A tryptophan, set beside a tyrosine on a helix, gives this site its most distinctive feature. The target is a bacterial protein containing a polymerase nucleotidyl transferase domain, and the binder is a nanobody of 117 residues. Every structure and outcome here comes from a computer model's assessment of the interface, and none is measured.

Target sequence: MIPELNQSGVLPPFIPEQGPTDPAGMAPYKTTITEFIHRYAHTFERRAILRGLLDYRRKLKSIGVRNGFQWLDGSFVEDVELNRGRPPSDVDIVTFALRPTNDLELWKKLVYENTDLFLPNEAKQKYCCDAYFVDLNTHPIHVVSNTRYWFGLFSHQRESYLWKGMVEIPIDCSDDEALEILDREAGNA

Starting nanobody: QVQLQESGGGLVQAGGSLRLSCKASGILLSLSPVTWYRQAPGKERELVALILILGLETTVDSVKGRFTISRDNVQNTVYLEMNNLKPEDTAVYYCNAYSGARKRFYWGQGTQVTVSS

Structure prediction before any mutation:
Amino acid sequence: MIPELNQSGVLPPFIPEQGPTDPAGMAPYKTTITEFIHRYAHTFERRAILRGLLDYRRKLKSIGVRNGFQWLDGSFVEDVELNRGRPPSDVDIVTFALRPTNDLELWKKLVYENTDLFLPNEAKQKYCCDAYFVDLNTHPIHVVSNTRYWFGLFSHQRESYLWKGMVEIPIDCSDDEALEILDREAGNA
Amino acid sequence: QVQLQESGGGLVQAGGSLRLSCKASGILLSLSPVTWYRQAPGKERELVALILILGLETTVDSVKGRFTISRDNVQNTVYLEMNNLKPEDTAVYYCNAYSGARKRFYWGQGTQVTVSS
């Protein structure tokens, strides 16, 4: 479940009633793609970004990247319209996943054939996703180092350094209901 | 200020080798995917090789087995080792990185590689 924004217009780093010591009340907040769509699809600009996110997720799954999760962050999970007077332009995403194959050469080929999933510049242009990939088959020391970096970066609002939370969703789920909801929200706009 | 600087280009005979370097300042290349592109005269810029944040490296099929990309985190430098060079590898080679912290792309100015027959 995604908590309400705090007084600063960001997700809280932890749910105040649970304090900073209960893992269940700390960011990243685990949720579903459907709940995420429901929460954030309230403007035309946001719906365009969310459609890009669903396309990005569909392509990831199409090449077998299913075993893992994604962190979602950036101004997209904030009240950026109020706080900055403009819509968000993308969603920040880090995908943490196991490889779809144990064949290293096949994996390398999948990566260079699908650079729109793995290079942030291409993902941003094609999917409105400022997207990064953390390969969980890498040596655990490096996975830990990278996870700490992304958690730290995603836990702070740009420029102000305000401590904030973020959202976590699984990769391996059907996005069909989320897409139907998104199409219905667009029709009601 | 972020700066990427390529070096190591030059004139080489076909079958020869070169090692290109992309040295960065103001950005950590260990926290960015880094790509090598090349552009031959009159042609579009094309991807050659990439290395992801956690070190997975790959090259396009046309240079597979001849080119290797690697990273030295201590020197904050990415390399493109080019072996068995062919005249069709003649191009200006560029490195590119993206900063998640700054949300910006950075390009080097390029280094010329010329392979004579």

Numbering runs sequentially along each chain, without an antibody scheme. In the starting model, the binder's CDR1 touches target L119, P120 and Y149. CDR2 lies along the target helix bearing W107, K108, V111 and Y112, while CDR3 reaches target aspartates including D92 and D130. All mutations are in the binder, and each design is compared with the incumbent, the best design up to that point.

Is A101P predicted to bind tighter, looser or the same? About the same. In CDR3, the backbone of A101 makes a hydrogen bond to target R158. Proline gives up that bond and rests against target L153 instead. Either the exchange is even or neither contact matters much. The starting design remains the incumbent.

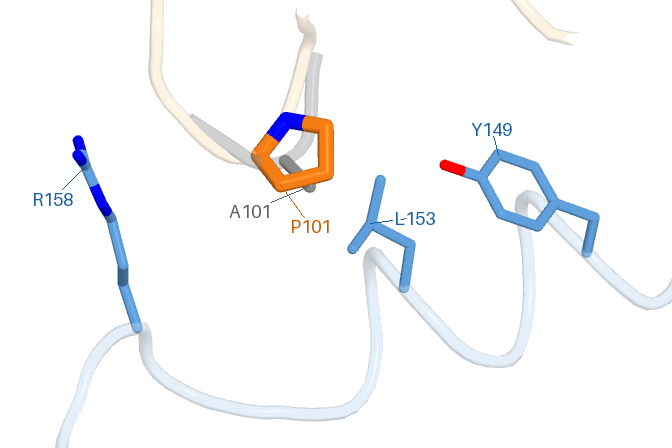
A101P near target Y149, L153 and R158, with the old side chain in gray, the new one in orange and target residues in blue. Each close-up shows one of several predicted models, with close polar atoms joined by dashes; only those that persist from model to model count as bonds in the text.

Is P33L+G100L deleterious to predicted binding? Yes, and both mutations are dropped. In CDR1, position 33 shifts from target P120 to L119. In CDR3, where glycine only grazes the target, leucine lies against its Y132, Y149 and W150. Meanwhile binder L31 loses target Y149, binder E57 loses its salt bridge to target K108, and binder Y98 moves its hydrogen bond from target D130 to Y132. The added bulk may disturb the fit, though neither leucine can be blamed individually.

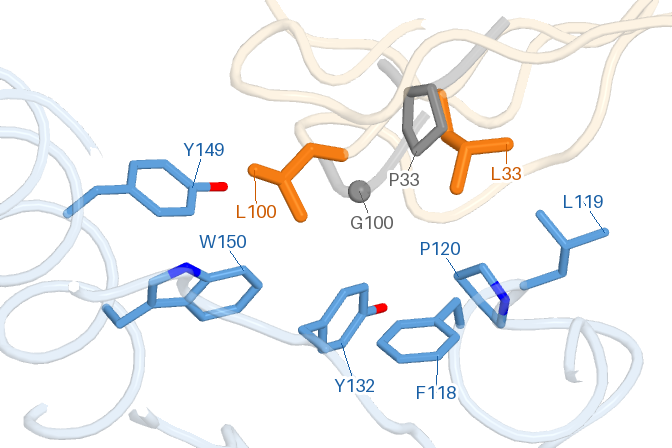
P33L+G100L near target L119, P120, Y132, Y149 and W150, with the old binder superposed on the new pose.

True or false: T58R is expected to outperform the incumbent? False, it falls far behind and is discarded. T58, in CDR2, hydrogen bonds to the backbone of target K108 and nestles against K108 and Y112. With arginine, the model cannot place the binder reliably, so there are no new contacts to interpret. A long, charged side chain plausibly cannot reproduce threonine's close fit.

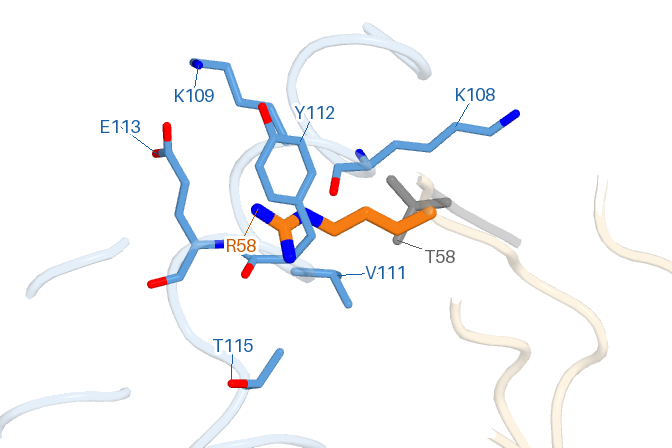
T58R, laid onto the earlier design's pose, near target K108, K109, V111 and Y112.

What is the verdict on L56F? Predicted binding is looser, so leucine stays. Both side chains at this CDR2 position touch target W107, K108 and V111, so the ring finds no new partner. Nearby, binder I53 gains target W150 and binder L54 loses target D135, which suggests that the loop shifts to accommodate the larger residue.

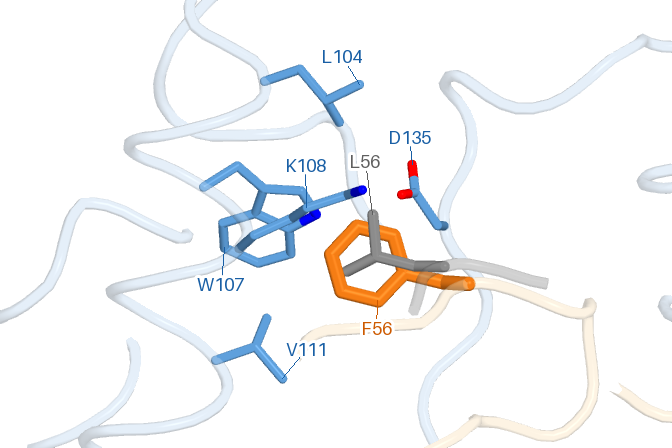
L56F beside target W107, K108 and V111.

Does E57D+T58D harm modelled binding? Yes, severely, and neither mutation is kept. In the incumbent, E57 forms a salt bridge with target K108, and T58 bonds to that lysine's backbone. The double aspartate yields no trustworthy pose. Negative charge near a lysine may look attractive, but aspartate has less reach than glutamate and lacks threonine's hydroxyl and methyl. This design cannot separate the two effects.

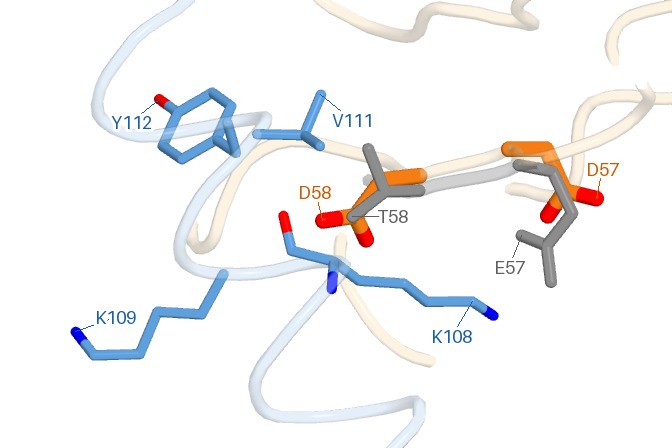
E57D+T58D near target K108, K109, V111 and Y112.

Would T35I+L50M beat the incumbent in predicted binding? No, it underperforms and is set aside. Isoleucine at CDR1 position 35 touches target L119, just as threonine does. In CDR2, methionine reaches target V111, T115 and L119, where leucine makes only glancing contacts, but binder L52 loses target F118. Crowding around this hydrophobic patch is a possible cause, and either mutation could be responsible.

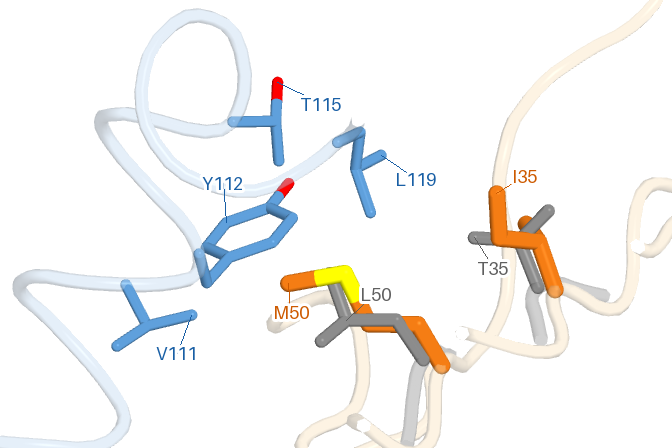
T35I+L50M near target V111, Y112, T115 and L119.

Does G100S make predicted binding tighter, looser or no different? Tighter. Glycine merely brushes target Y132, L153 and R158. Serine settles against target Y132 and W150 and forms a hydrogen bond with Y149. A small polar side chain seems to suit this aromatic cluster, filling a little space while supplying a bonding partner. The G100S design becomes the incumbent.

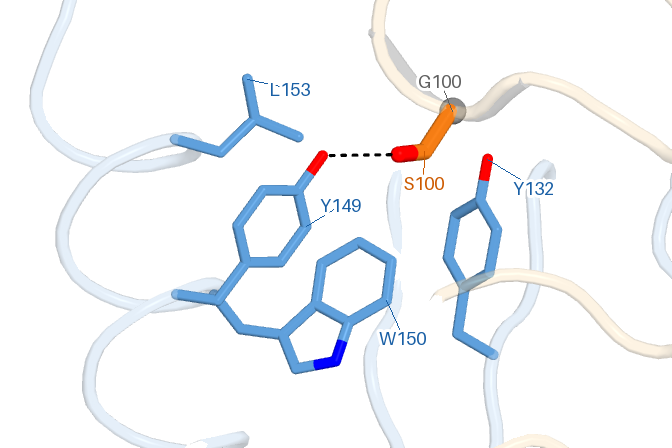
G100S among target Y132, Y149, W150 and L153.

Is T58N detrimental in the model? Yes, greatly, so threonine stays. Asparagine preserves both the hydrogen bond to the backbone of target K108 and the contact with that residue, but it no longer lies against target Y112. The hydrogen bond alone is apparently insufficient, and threonine's compact, branched shape probably matters as well.

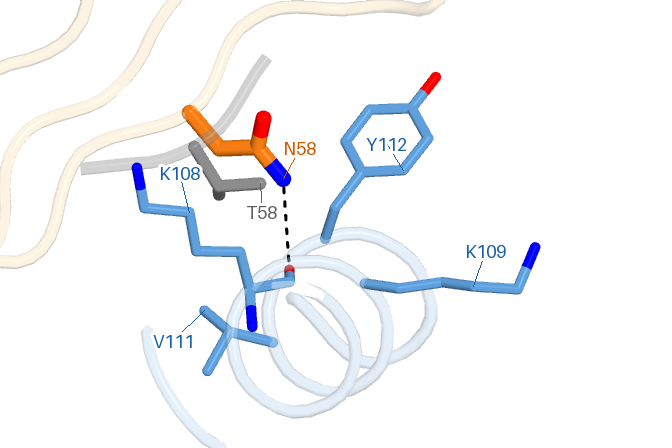
T58N near target K108, V111 and Y112.

True or false: with S100 in place, A101P is predicted to outperform the incumbent? False, the two roughly tie. Alanine now only skims target R158, and proline is similarly peripheral to target Y149 and R158. With little contact to gain or lose, the position appears tolerant. Alanine is retained.

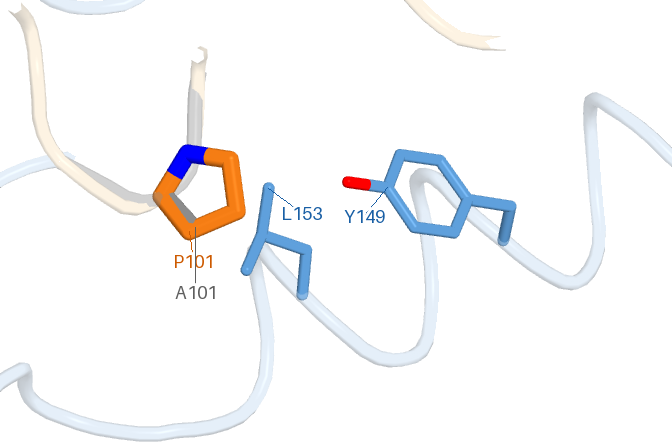
A101P near target Y149 and L153.

How does I53V compare in predicted binding? It is about the same, and the incumbent stands. This CDR2 isoleucine lies at the fringe of target Y132, N146 and W150, while valine just brushes N146. Trimming a carbon from a side chain so lightly engaged seems to cost little.

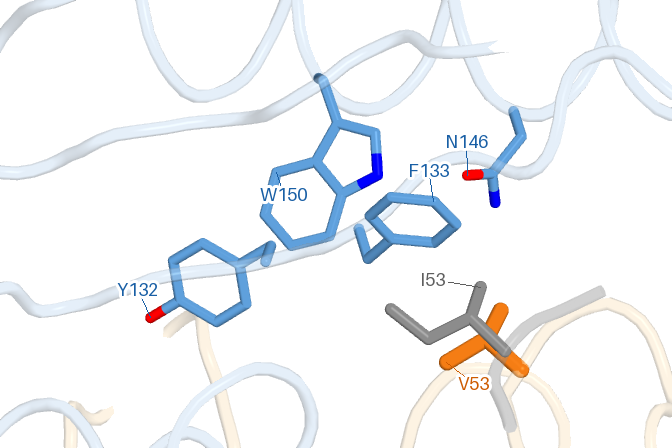
I53V near target Y132, F133, N146 and W150.

Is F105E deleterious to predicted binding? No, it is advantageous. In CDR3, phenylalanine leans on target N121, a polar residue. Glutamate keeps that contact and adds a hydrogen bond, and a carboxylate is a natural partner for an asparagine amide. Binder Y98 also gains contact with N121, and binder K103 gains a backbone hydrogen bond to target K124. The better polar match probably explains the gain, and the incumbent now carries G100S+F105E.

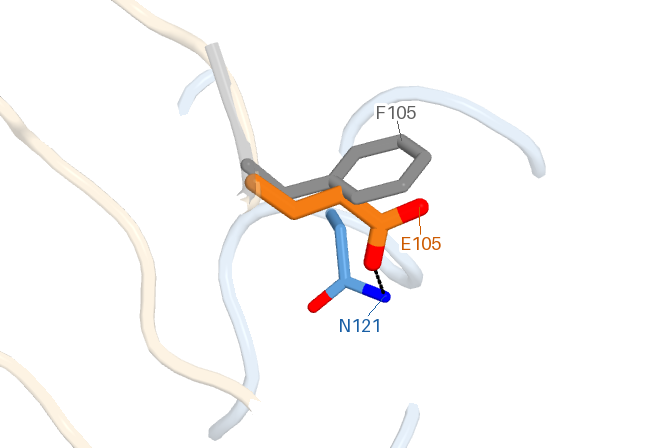
F105E beside target N121.

True or false: L50Y+R102Y should outperform the incumbent in the model? False, it does far worse, and both mutations are dropped. L50 rests on target Y112. Tyrosine there spreads across target V111, Y112, T115 and L119 and hydrogen bonds to the backbone of V111 and Y112. CDR3 position 102 hardly meets target R158 with either residue. However, binder P33 loses target L119, binder L52 loses target V111, and binder E57 loses a backbone hydrogen bond to target K108. The ring at 50 may displace its neighbours, though it is not tested alone.

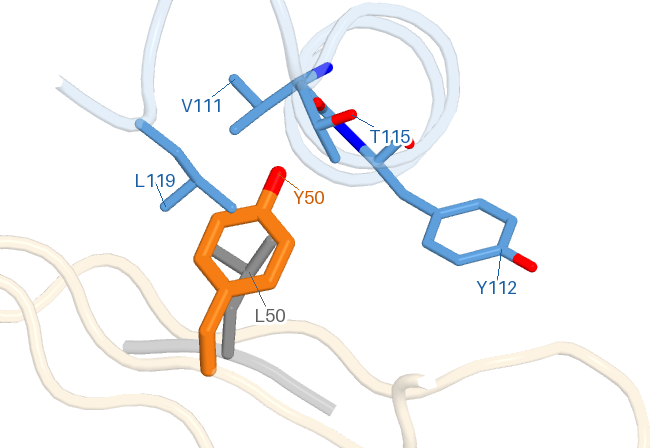
The L50Y mutation near target V111, Y112, T115 and L119.

Is T58D on its own predicted to be tighter, looser or the same? Much looser, so it is rejected. Aspartate loses threonine's hydrogen bond and its contact with target Y112, and scarcely reaches target K108. Binder L47 picks up Y112, but binder D61 loses its salt bridge to target K109, and binder P33 and E57 also lose contacts. Arginine, asparagine and aspartate all fare badly here, which points to a need for threonine's shape and hydroxyl together.

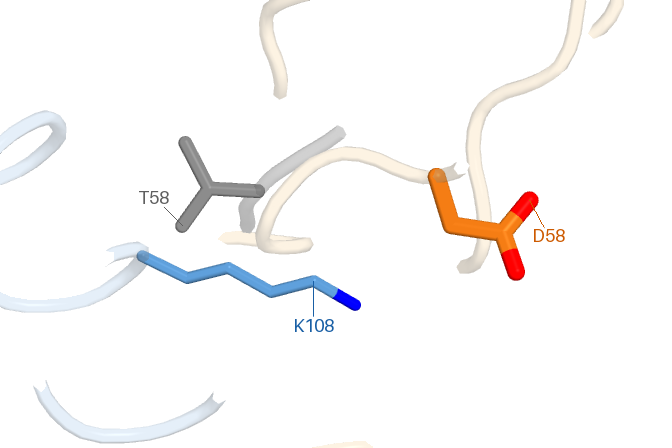
T58D near target K108, with the old binder superposed on the new pose.

Does T59S damage predicted binding? No, it is roughly neutral. Although it sits next to T58 in CDR2, this position makes only marginal contact with target Y112 as either threonine or serine. Its methyl group seems to contribute little, and the incumbent is unchanged.

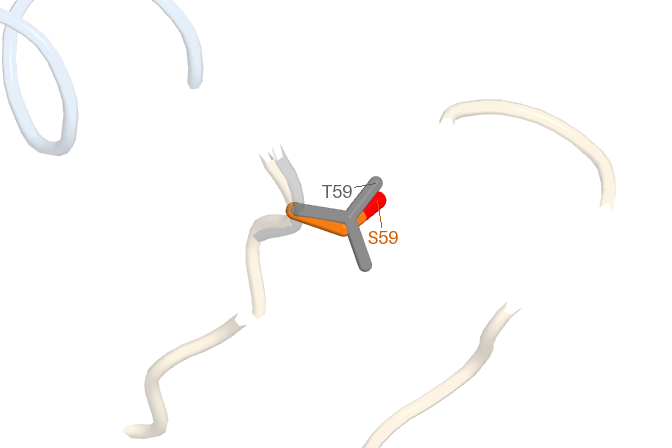
T59S, with no target residue close enough to be drawn.

Would I53V, added to G100S+F105E, be expected to outperform the incumbent? No, the two are about level. Isoleucine grazes target N146 and W150, and valine grazes only N146. The side chain again appears too loosely engaged for its size to matter, and the mutation is not adopted here.

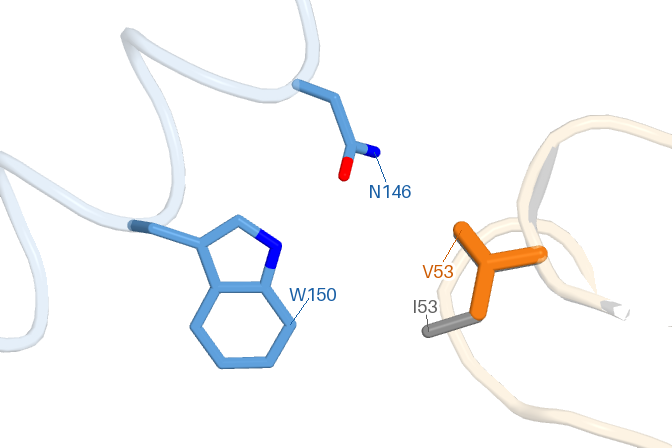
I53V near target N146 and W150.

What is the verdict on L52I? Looser, by prediction, so leucine remains. Isoleucine keeps this CDR2 position's contacts with target V111 and F118 and adds L119. Around it, binder I53 gains target F133 and D135, but binder P33 loses target L119 and binder L54 loses target V134 and N146. Moving the branch closer to the backbone may reshape the loop unfavorably.

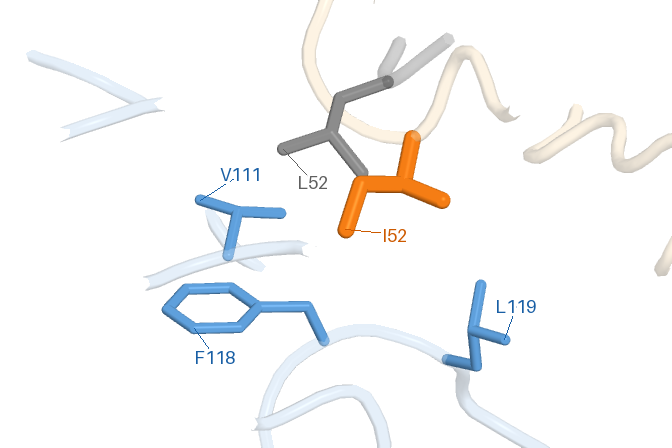
L52I beside target V111, F118 and L119.

Is P33A+I53V deleterious to predicted binding? No, it is advantageous, and both mutations are kept. Alanine retains proline's contact with target P120 but releases L119. Valine now sits against target Y132 and W150, where isoleucine is only at the edge of N146 and W150. Binder L50 gains target V111. Binder L54 leaves target V134, T138 and H142, gaining Y149 and a backbone hydrogen bond to N146. The smaller residues may let the loops settle differently. Since I53V alone is neutral, the gain probably involves P33A, but whether it also needs the valine is untested.

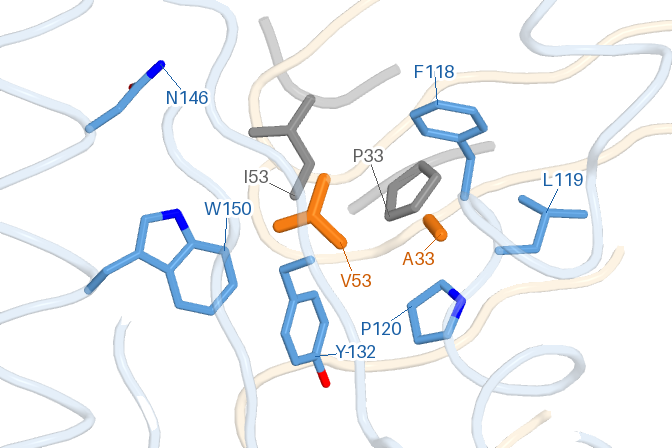
P33A+I53V near target L119, P120, Y132, N146 and W150.

Which design is best overall? The one carrying P33A+I53V+G100S+F105E, which has a confidently modelled interface and is predicted to bind far better than the start.

Final nanobody: QVQLQESGGGLVQAGGSLRLSCKASGILLSLSAVTWYRQAPGKERELVALILVLGLETTVDSVKGRFTISRDNVQNTVYLEMNNLKPEDTAVYYCNAYSSARKREYWGQGTQVTVSS

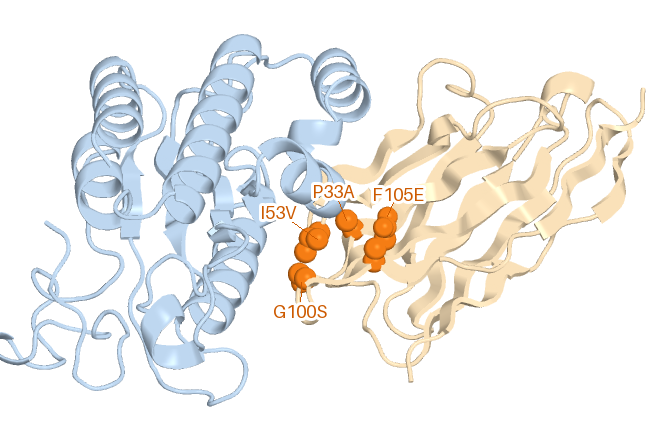
The final complex, with the target in pale blue, the binder in pale orange and the side chains that differ from the start as orange spheres.

What does this target want from a binder? The predictions favor moderately sized hydrophobic residues in CDR2, with leucines at 50, 52 and 56 covering target W107, K108, V111, Y112 and F118. They strongly favor threonine at 58 beside target K108, although the final model no longer shows its hydrogen bond or its contact with Y112. The target's aromatic cluster of Y132, Y149 and W150 suits a small hydrogen-bonding serine at binder position 100, with V53 and L54 alongside. Target N121 prefers glutamate to phenylalanine at binder position 105, and target P120 accepts alanine at 33, at least together with V53.

The final model also holds polar contacts that no mutation tests directly: binder Y98 with target D130, binder K103 with target D92 and D130, and binder K64 with target E105. Binder positions 59 and 101 tolerate the changes tried. The predictions argue against replacing T58, enlarging L56 or moving the branch of L52, and designs with extra bulk at 50, or leucines at both 33 and 100, also fall behind. In those bulkier designs, contacts gained by one side chain come with contacts lost by its neighbours.